The starting design is a 122-residue nanobody directed at a DUF6968 domain-containing protein from a Chromatiales bacterium.

Target: MDVPIAKSEIIYCSTDGEELATVIQVGQLRQQDEQRWACDVEIPGVERKRTIHGDDSLHALILAMGFLADRLEYLVTTGASVLSPDTREPAPISKIVPRL

Starting nanobody: QVQLQESGGGLVQAGGSLRLSCAASGNIDPLDGMGWYRQAPGKEREFVAGINWKGITYYADSVKGRFTISRDNAKNTVYLQMNSLKPEDTAVYYCAVGPASGSWGGYNIDYWGQGTQVTVSS

Computed backbone of the complex, before any changes:
Amino acid sequence: MDVPIAKSEIIYCSTDGEELATVIQVGQLRQQDEQRWACDVEIPGVERKRTIHGDDSLHALILAMGFLADRLEYLVTTGASVLSPDTREPAPISKIVPRL
Amino acid sequence: QVQLQESGGGLVQAGGSLRLSCAASGNIDPLDGMGWYRQAPGKEREFVAGINWKGITYYADSVKGRFTISRDNAKNTVYLQMNSLKPEDTAVYYCAVGPASGSWGGYNIDYWGQGTQVTVSS
């Protein structure tokens, strides 16, 4: 991802007990064509760069945030953990990526 | 990397039923939804039904109560049971796979099938 517009550092703990210090990244809003806007999201080592589209830049951003929340929820419900890098304590997904 | 193959289309009398299947080859992301779109001659492709990674189903108003979407995750297959078919349901039906982050407007579809024809005679 080039220059993200937002980021949050996390520690990802896989179900195998491996830890990965990584970052949740949100990319710049861009117009793809007259009908669509795009927002990239990525979590290096956890979620490959995904392009989320919407009707305008705000819509694309909201949908991209929803995708991130879904990804983190899926990971935690399947046995992974997301920790705050400062405290190494579990971080609630709603404090990292609240649903709108 | 994902290929979608639809089947189950055909010609049916009004009031009849058809069941469409779409098998995905390759690895589908666990968060990807699966769904169905349709396109009648001279019209834009429109959403029909979708099922997200949590199993929550979505339907276009025109098919609610008549169509049922289901998914077999072990087979990476999505099904569309179409009951009480009307001539207005005549279209090419496309299987679709992509991120299901609350939008089924076609913008967030990574993979499309080749389409299967459904024709409903009056």

All structures here are computer models, and every binding outcome is predicted from them rather than measured. Numbering runs sequentially along each chain, not by an antibody scheme.

The nanobody's CDR1 and CDR2 lie against a target helix carrying F67, D70, R71, E73 and Y74. CDR3 reaches from that helix to the strand running from R50 to H53, and acidic residues in CDR1 and CDR3 pair with the target's R50. Each variant modifies the working design, meaning the best so far. Substitutions are always in the nanobody.

## Variant 1

Q: We change L to P at position 31 and N to Y at 108. L31 packs against the target's F67, D70, R71 and Y74, while N108 hydrogen-bonds to its H53 backbone. Does predicted binding go up, down or stay flat?

A: Down. The model cannot place this variant reliably. Proline may distort CDR1, or tyrosine may not fit beside the strand.

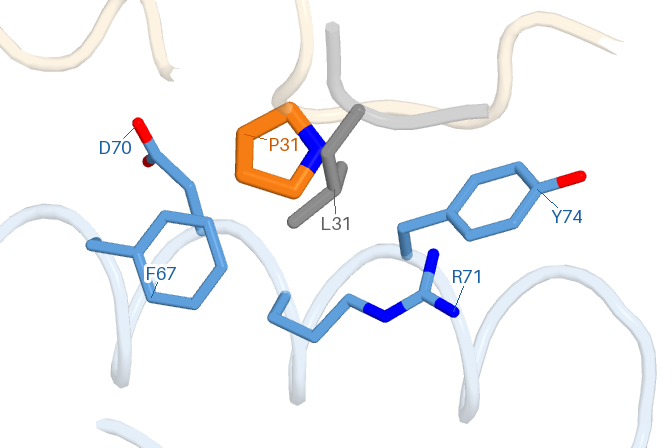
L to P at 31 near the target's F67, D70, R71 and Y74, with the old side chain gray, the new one orange and target residues blue. The close-ups each come from a single predicted structure, whose polar contacts are dashed; the text goes by what most predictions agree on, which may be fewer bonds.

## Variant 2

Q: Next come S to T at position 101, Y to H at 107 and D to E at 110. On the target, S101 grazes the helix around L63, Y107 touches R36, H53, G54 and D55, and D110 pairs with R50. Is predicted binding stronger or weaker?

A: Stronger, and this becomes the working design. T101 rests on L63. H107 keeps R36 and the H53 backbone hydrogen bond but leaves G54 and D55. The longer E110 reaches R48 as well as R50, a plausible benefit, though no substitution can be credited alone.

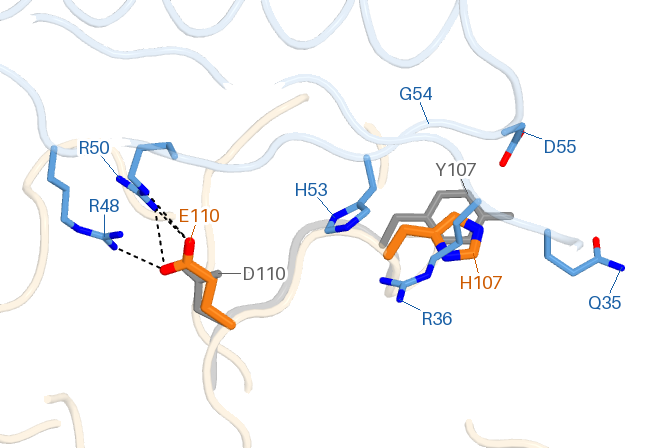
Y to H at 107 and D to E at 110, with the target's R36, R48, R50 and H53.

## Variant 3

Q: Suppose we introduce P to V at position 30, W to K at 53 and H to D at 107. P30 touches the target's Y74, W53 covers its D70, E73 and Y74, and H107 meets its R36 and H53. What happens to binding?

A: It is predicted to fall sharply, with no dependable pose. Removing three rings may sacrifice too much packing.

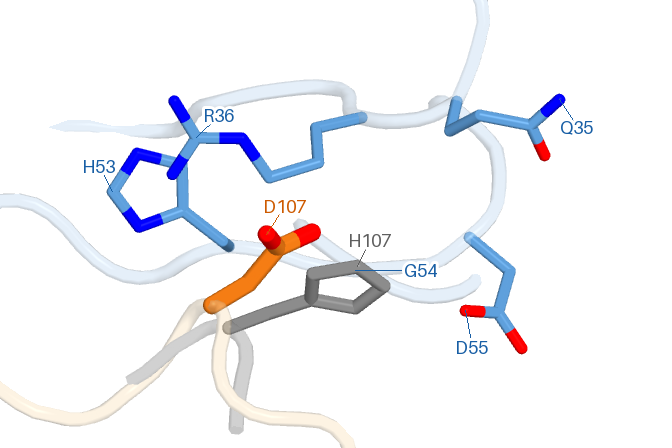
H to D at 107, overlaid on the earlier pose near the target's R36 and H53.

## Variant 4

Q: Take L to Y at position 31, W to Y at 53 and H to V at 107. L31 and W53 share the target's D70 and Y74, and H107 holds its H53 backbone. Would this bind more weakly or more strongly?

A: Much more weakly, the model suggests. No trustworthy complex emerges. Tyrosine may crowd position 31, but the other substitutions could matter as much.

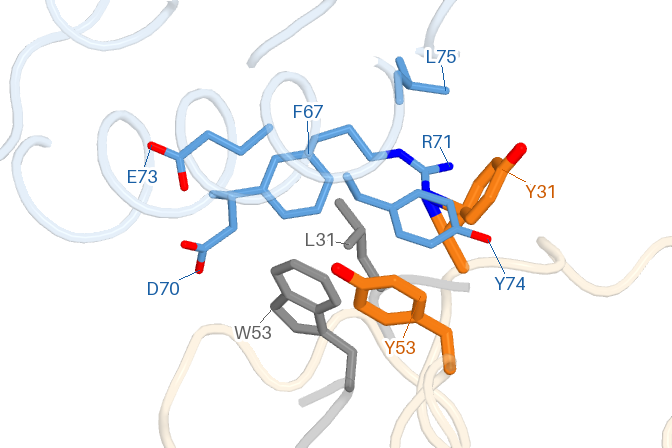
L to Y at 31 and W to Y at 53, beside the target's F67, D70, E73 and Y74.

## Variant 5

Q: D29 forms salt bridges with the target's R50 and R71, though it lies near the like-charged E47. D32 also pairs with R50. With D to N at both positions, where does the variant stand?

A: Far behind the working design in predicted binding, and without a settled pose. Asparagine keeps the shape but drops the charge, so at least one of these charges probably matters.

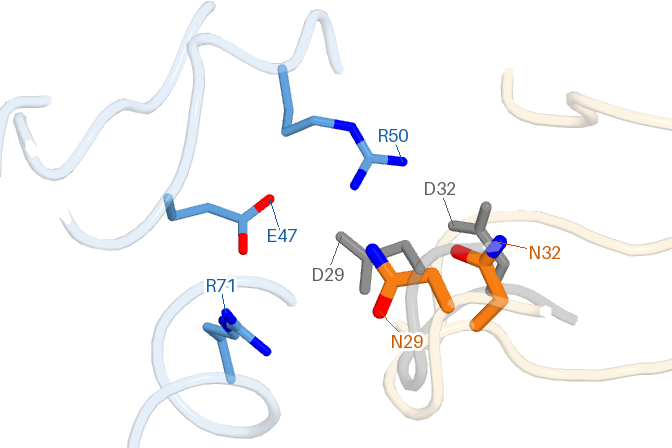
D to N at 29 and 32, with the target's E47, R50 and R71.

## Variant 6

Q: W53 packs on the target's D70, E73 and Y74 and hydrogen-bonds to D70. With W to F at position 53 alone, is predicted binding up, down or flat?

A: Down. F53 touches only D70, although H107 gains packing on the target's H53. The smaller ring seems unable to span the helix surface, and it has no NH to donate a hydrogen bond.

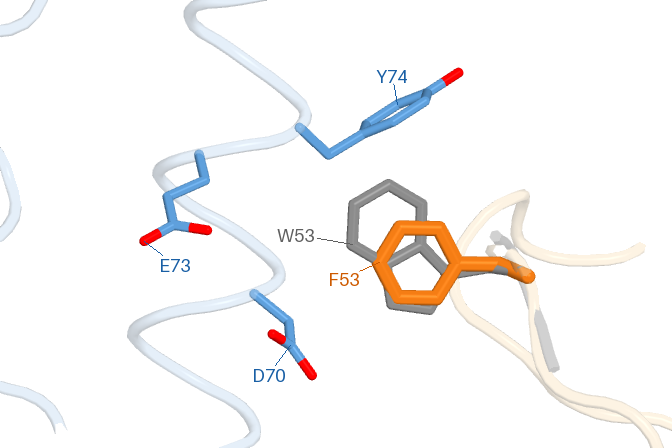
W to F at 53, against the target's D70, E73 and Y74.

## Variant 7

Q: Now try L to E at position 31, W to I at 53 and K to Q at 54. L31 and W53 lie on the target helix, and K54 pairs with its E73 near the like-charged R99. Stronger or weaker?

A: Much weaker, by prediction, with no reliable placement. Likely costs include an acid beside the target's D70, less ring packing and the loss of lysine's charge.

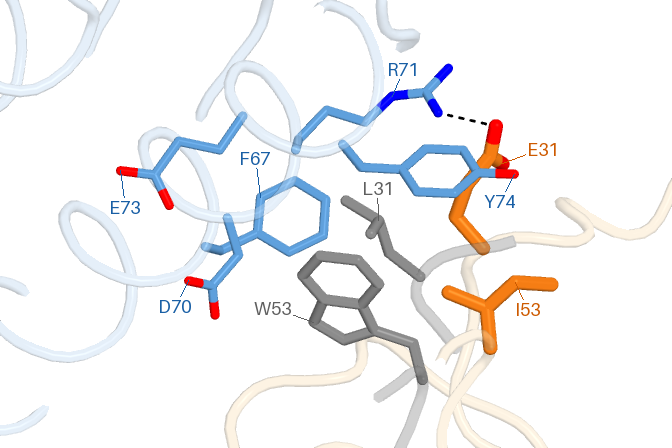
L to E at 31 and W to I at 53, near the target's F67, D70, E73 and Y74.

## Variant 8

Q: L31 sits among the target's F67, D70, R71 and Y74. What happens to binding with only L to V at position 31?

A: Predicted binding rises greatly, and V31 joins the working design. It keeps F67, R71 and Y74 but lets go of D70, and the nanobody's D29 no longer sits close to the target's E47. A compact side chain that branches next to the backbone may seat CDR1 better and ease that repulsion.

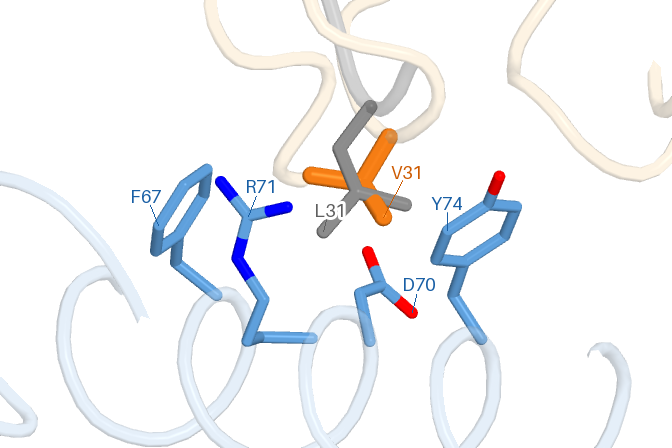
L to V at 31, among the target's F67, D70, R71 and Y74.

## Variant 9

Q: D32 pairs with the target's R50, and K54 packs and pairs with its E73. Would D to E at position 32 plus K to R at 54 weaken or strengthen binding?

A: Weaken it, according to the model. Both salt bridges survive and V31 gains the target's D70, but R54 loses the packing on E73 and E110 loses R48. Side-chain geometry apparently matters as well as charge.

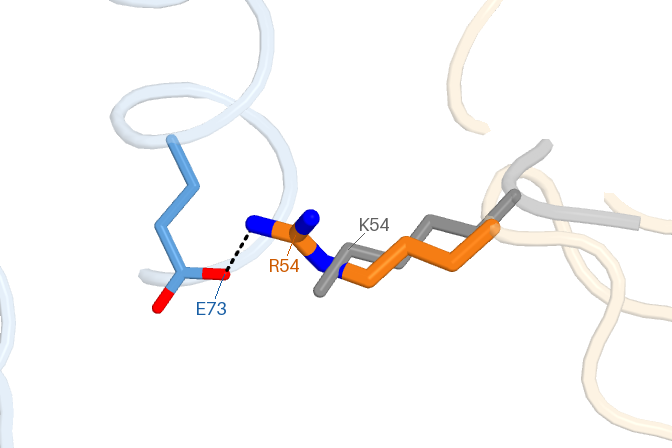
K to R at 54, facing the target's E73.

## Variant 10

Q: P30 rests on the target's Y74, and W53 on D70, E73 and Y74. Where does P to R at position 30 with W to F at 53 leave us?

A: Far behind in predicted binding. R30 still touches Y74, while F53 loses E73. New contacts, including a salt bridge from K54 to the target's D70, do not compensate. Phenylalanine already hurts alone, and losing proline's rigidity may add to the cost.

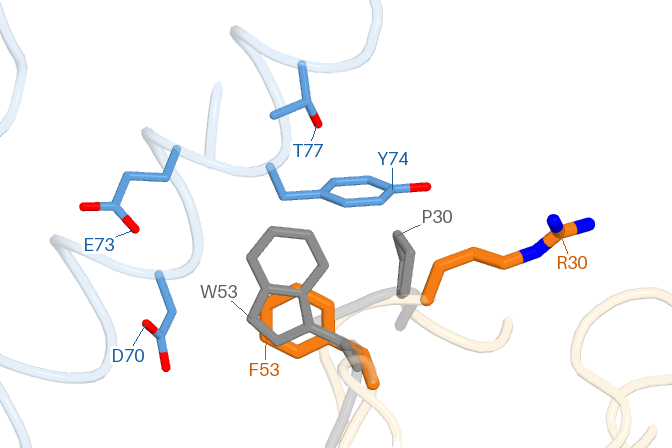
P to R at 30 and W to F at 53, with the target's D70, E73 and Y74.

## Variant 11

Q: V31 touches the target's F67, R71 and Y74, while G105 has no lasting contact. With V to I at position 31 and G to S at 105, is predicted binding up, down or flat?

A: Up, and both substitutions enter the working design. I31 regains D70 while keeping valine's branching, which may fill the site better. S105 stays off the target, though it could help by shaping CDR3.

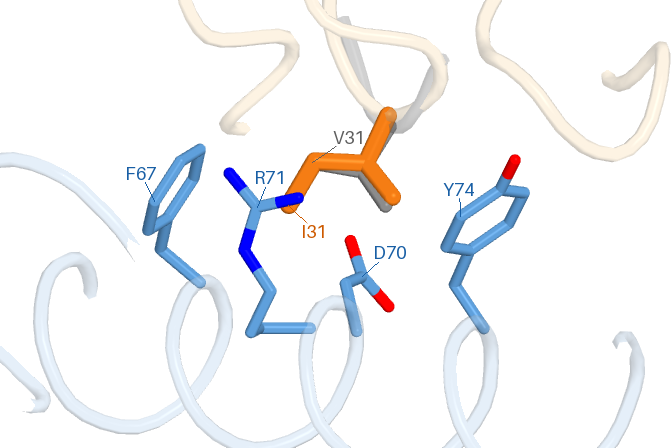
V to I at 31, with the target's F67, D70, R71 and Y74.

## Variant 12

Q: T101 packs on the target's L63, and S103 brushes H59 and L63. Is T to W at position 101 with S to M at 103 stronger or weaker?

A: Weaker in the model. Neither new side chain holds a steady contact, although W53 gains a hydrogen bond to the target's D70. There may be no room for so much bulk near L63.

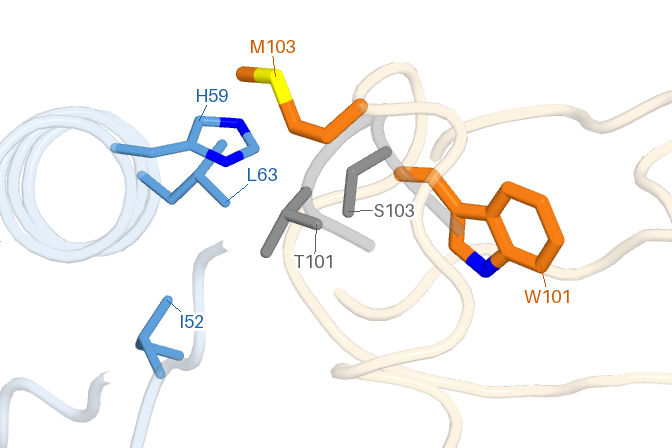
T to W at 101 and S to M at 103, near the target's I52, H59 and L63.

## Variant 13

Q: I31 contacts the target's F67, D70, R71 and Y74. What happens with I to M at position 31?

A: Predicted binding drops steeply. M31 touches the same residues, while W53 loses the target's D70 and P99 gains its R50. Those shifts hardly explain so large a drop. Flexible, unbranched methionine may simply fit less snugly.

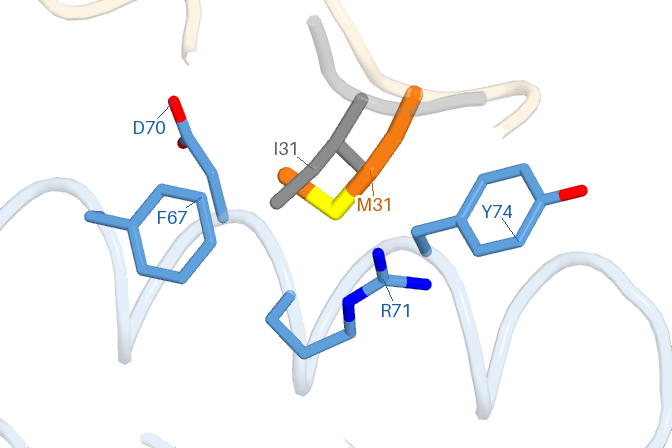
I to M at 31, beside the target's F67, D70, R71 and Y74.

## Variant 14

Q: E110 forms salt bridges with the target's R48 and R50. Would E to Y at position 110 bind more weakly or more strongly?

A: More weakly, the model predicts. Y110 only skims the target's I52. D32 also loses R50, and P99 loses I52 and F67, despite new hydrogen bonds from W53, S103 and S105. The glutamate probably helps hold this part of the interface in place.

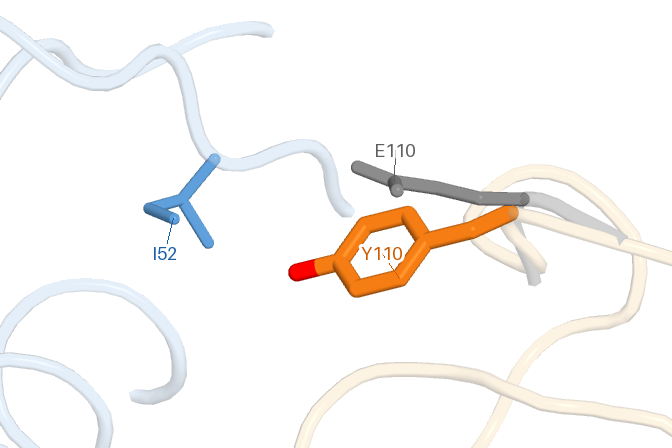
E to Y at 110 near the target's I52, with the old binder overlaid on the new pose.

## Variant 15

Q: S103 makes only light contact with the target's H59 and L63. Where does S to D at position 103 stand?

A: About level in predicted binding, so the working design keeps serine. D103 packs on L63 but finds no charged partner, suggesting a tolerant position at the interface's edge.

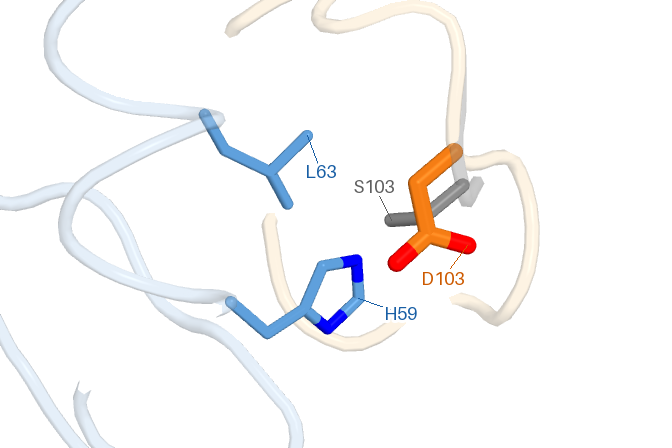
S to D at 103, near the target's H59 and L63.

## Variant 16

Q: N108 packs on the target's H53 and hydrogen-bonds to its backbone. With N to V at position 108, is predicted binding up, down or flat?

A: Down. V108 keeps the packing, but its side chain cannot hydrogen-bond. Neighboring H107 also loses its hold on H53, so a polar residue at 108 probably secures both positions against the strand.

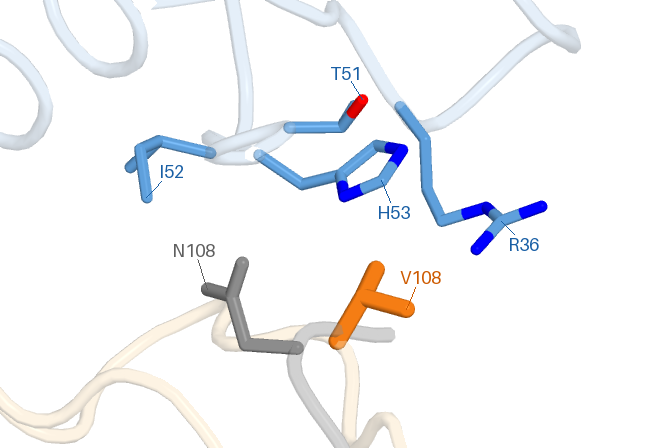
N to V at 108, with the target's R36, T51, I52 and H53.

## Variant 17

Q: Consider I to W at position 31, P to G at 99 and E to V at 110. On the target, I31 sits against the helix, P99 packs on I52 and F67, and E110 pairs with R48 and R50. Stronger or weaker?

A: Far weaker, as modeled. W31 keeps F67, R71 and Y74 and hydrogen-bonds to D70, but G99 and V110 make no stable contact, and D32 loses R50. That last loss echoes variant 14, although the blame cannot be divided here.

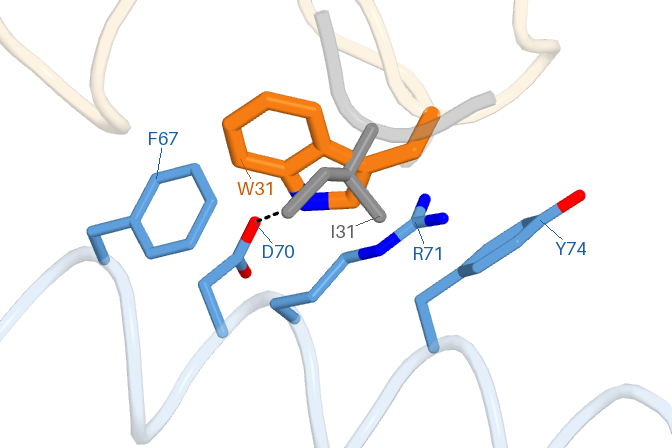
I to W at 31, against the target's F67, D70, R71 and Y74.

## Variant 18

Q: S103 lightly touches the target's H59 and L63, and N108 bonds to its H53 backbone. What happens with S to R at position 103 and N to D at 108?

A: Predicted binding stays about the same, and neither substitution is kept. R103 packs on G54 and L63 and forms a salt bridge with D55, while D108 preserves the backbone hydrogen bond. The substitutions may each be neutral, or they may cancel.

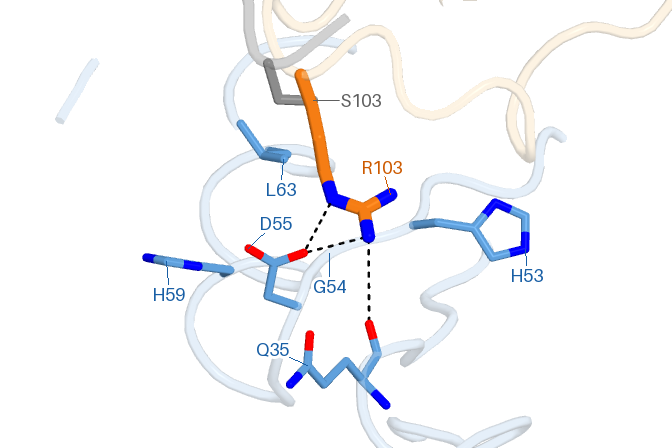
S to R at 103, near the target's G54, D55, H59 and L63.

## What the target wants

The best design is variant 11, which carries I31, T101, S105, H107 and E110. It has a confidently modeled interface and is predicted to bind far better than the start.

Final nanobody: QVQLQESGGGLVQAGGSLRLSCAASGNIDPIDGMGWYRQAPGKEREFVAGINWKGITYYADSVKGRFTISRDNAKNTVYLQMNSLKPEDTAVYYCAVGPATGSWSGHNIEYWGQGTQVTVSS

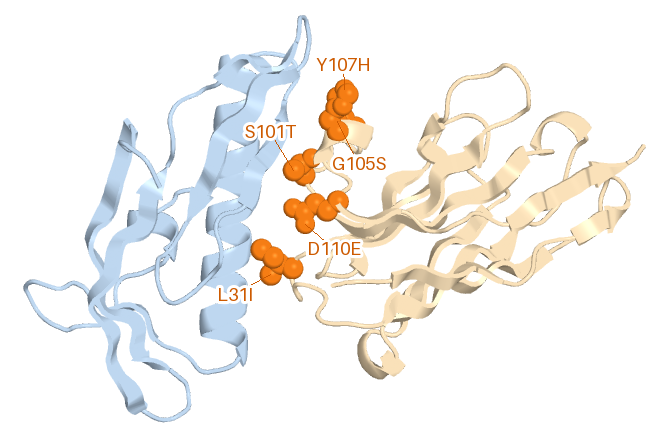
The final complex, with the target pale blue, the nanobody pale orange and side chains that differ from the start as orange spheres.

Against the target's helix, the predictions favor a compact, beta-branched hydrophobe at nanobody position 31, isoleucine or valine, and tryptophan at 53. They also support keeping P30 on the target's Y74, K54 opposite its E73 and P99 on its I52 and F67, though these are tested only in combination.

Facing the target's R48, R50 and R71, they favor acids: aspartate at 29 and 32, and glutamate at 110. Along the strand, position 108 appears to need a side chain that hydrogen-bonds to the H53 backbone, with H107 alongside. Modestly sized T101 suits the target's L63, and position 103 seems to tolerate either charge.

The predictions argue against neutralizing the acids, shrinking W53, placing methionine at 31 or valine at 108, and adding bulk at 101 and 103 together. Extra contacts alone do not promise better predicted binding, especially when they come at the expense of these anchors.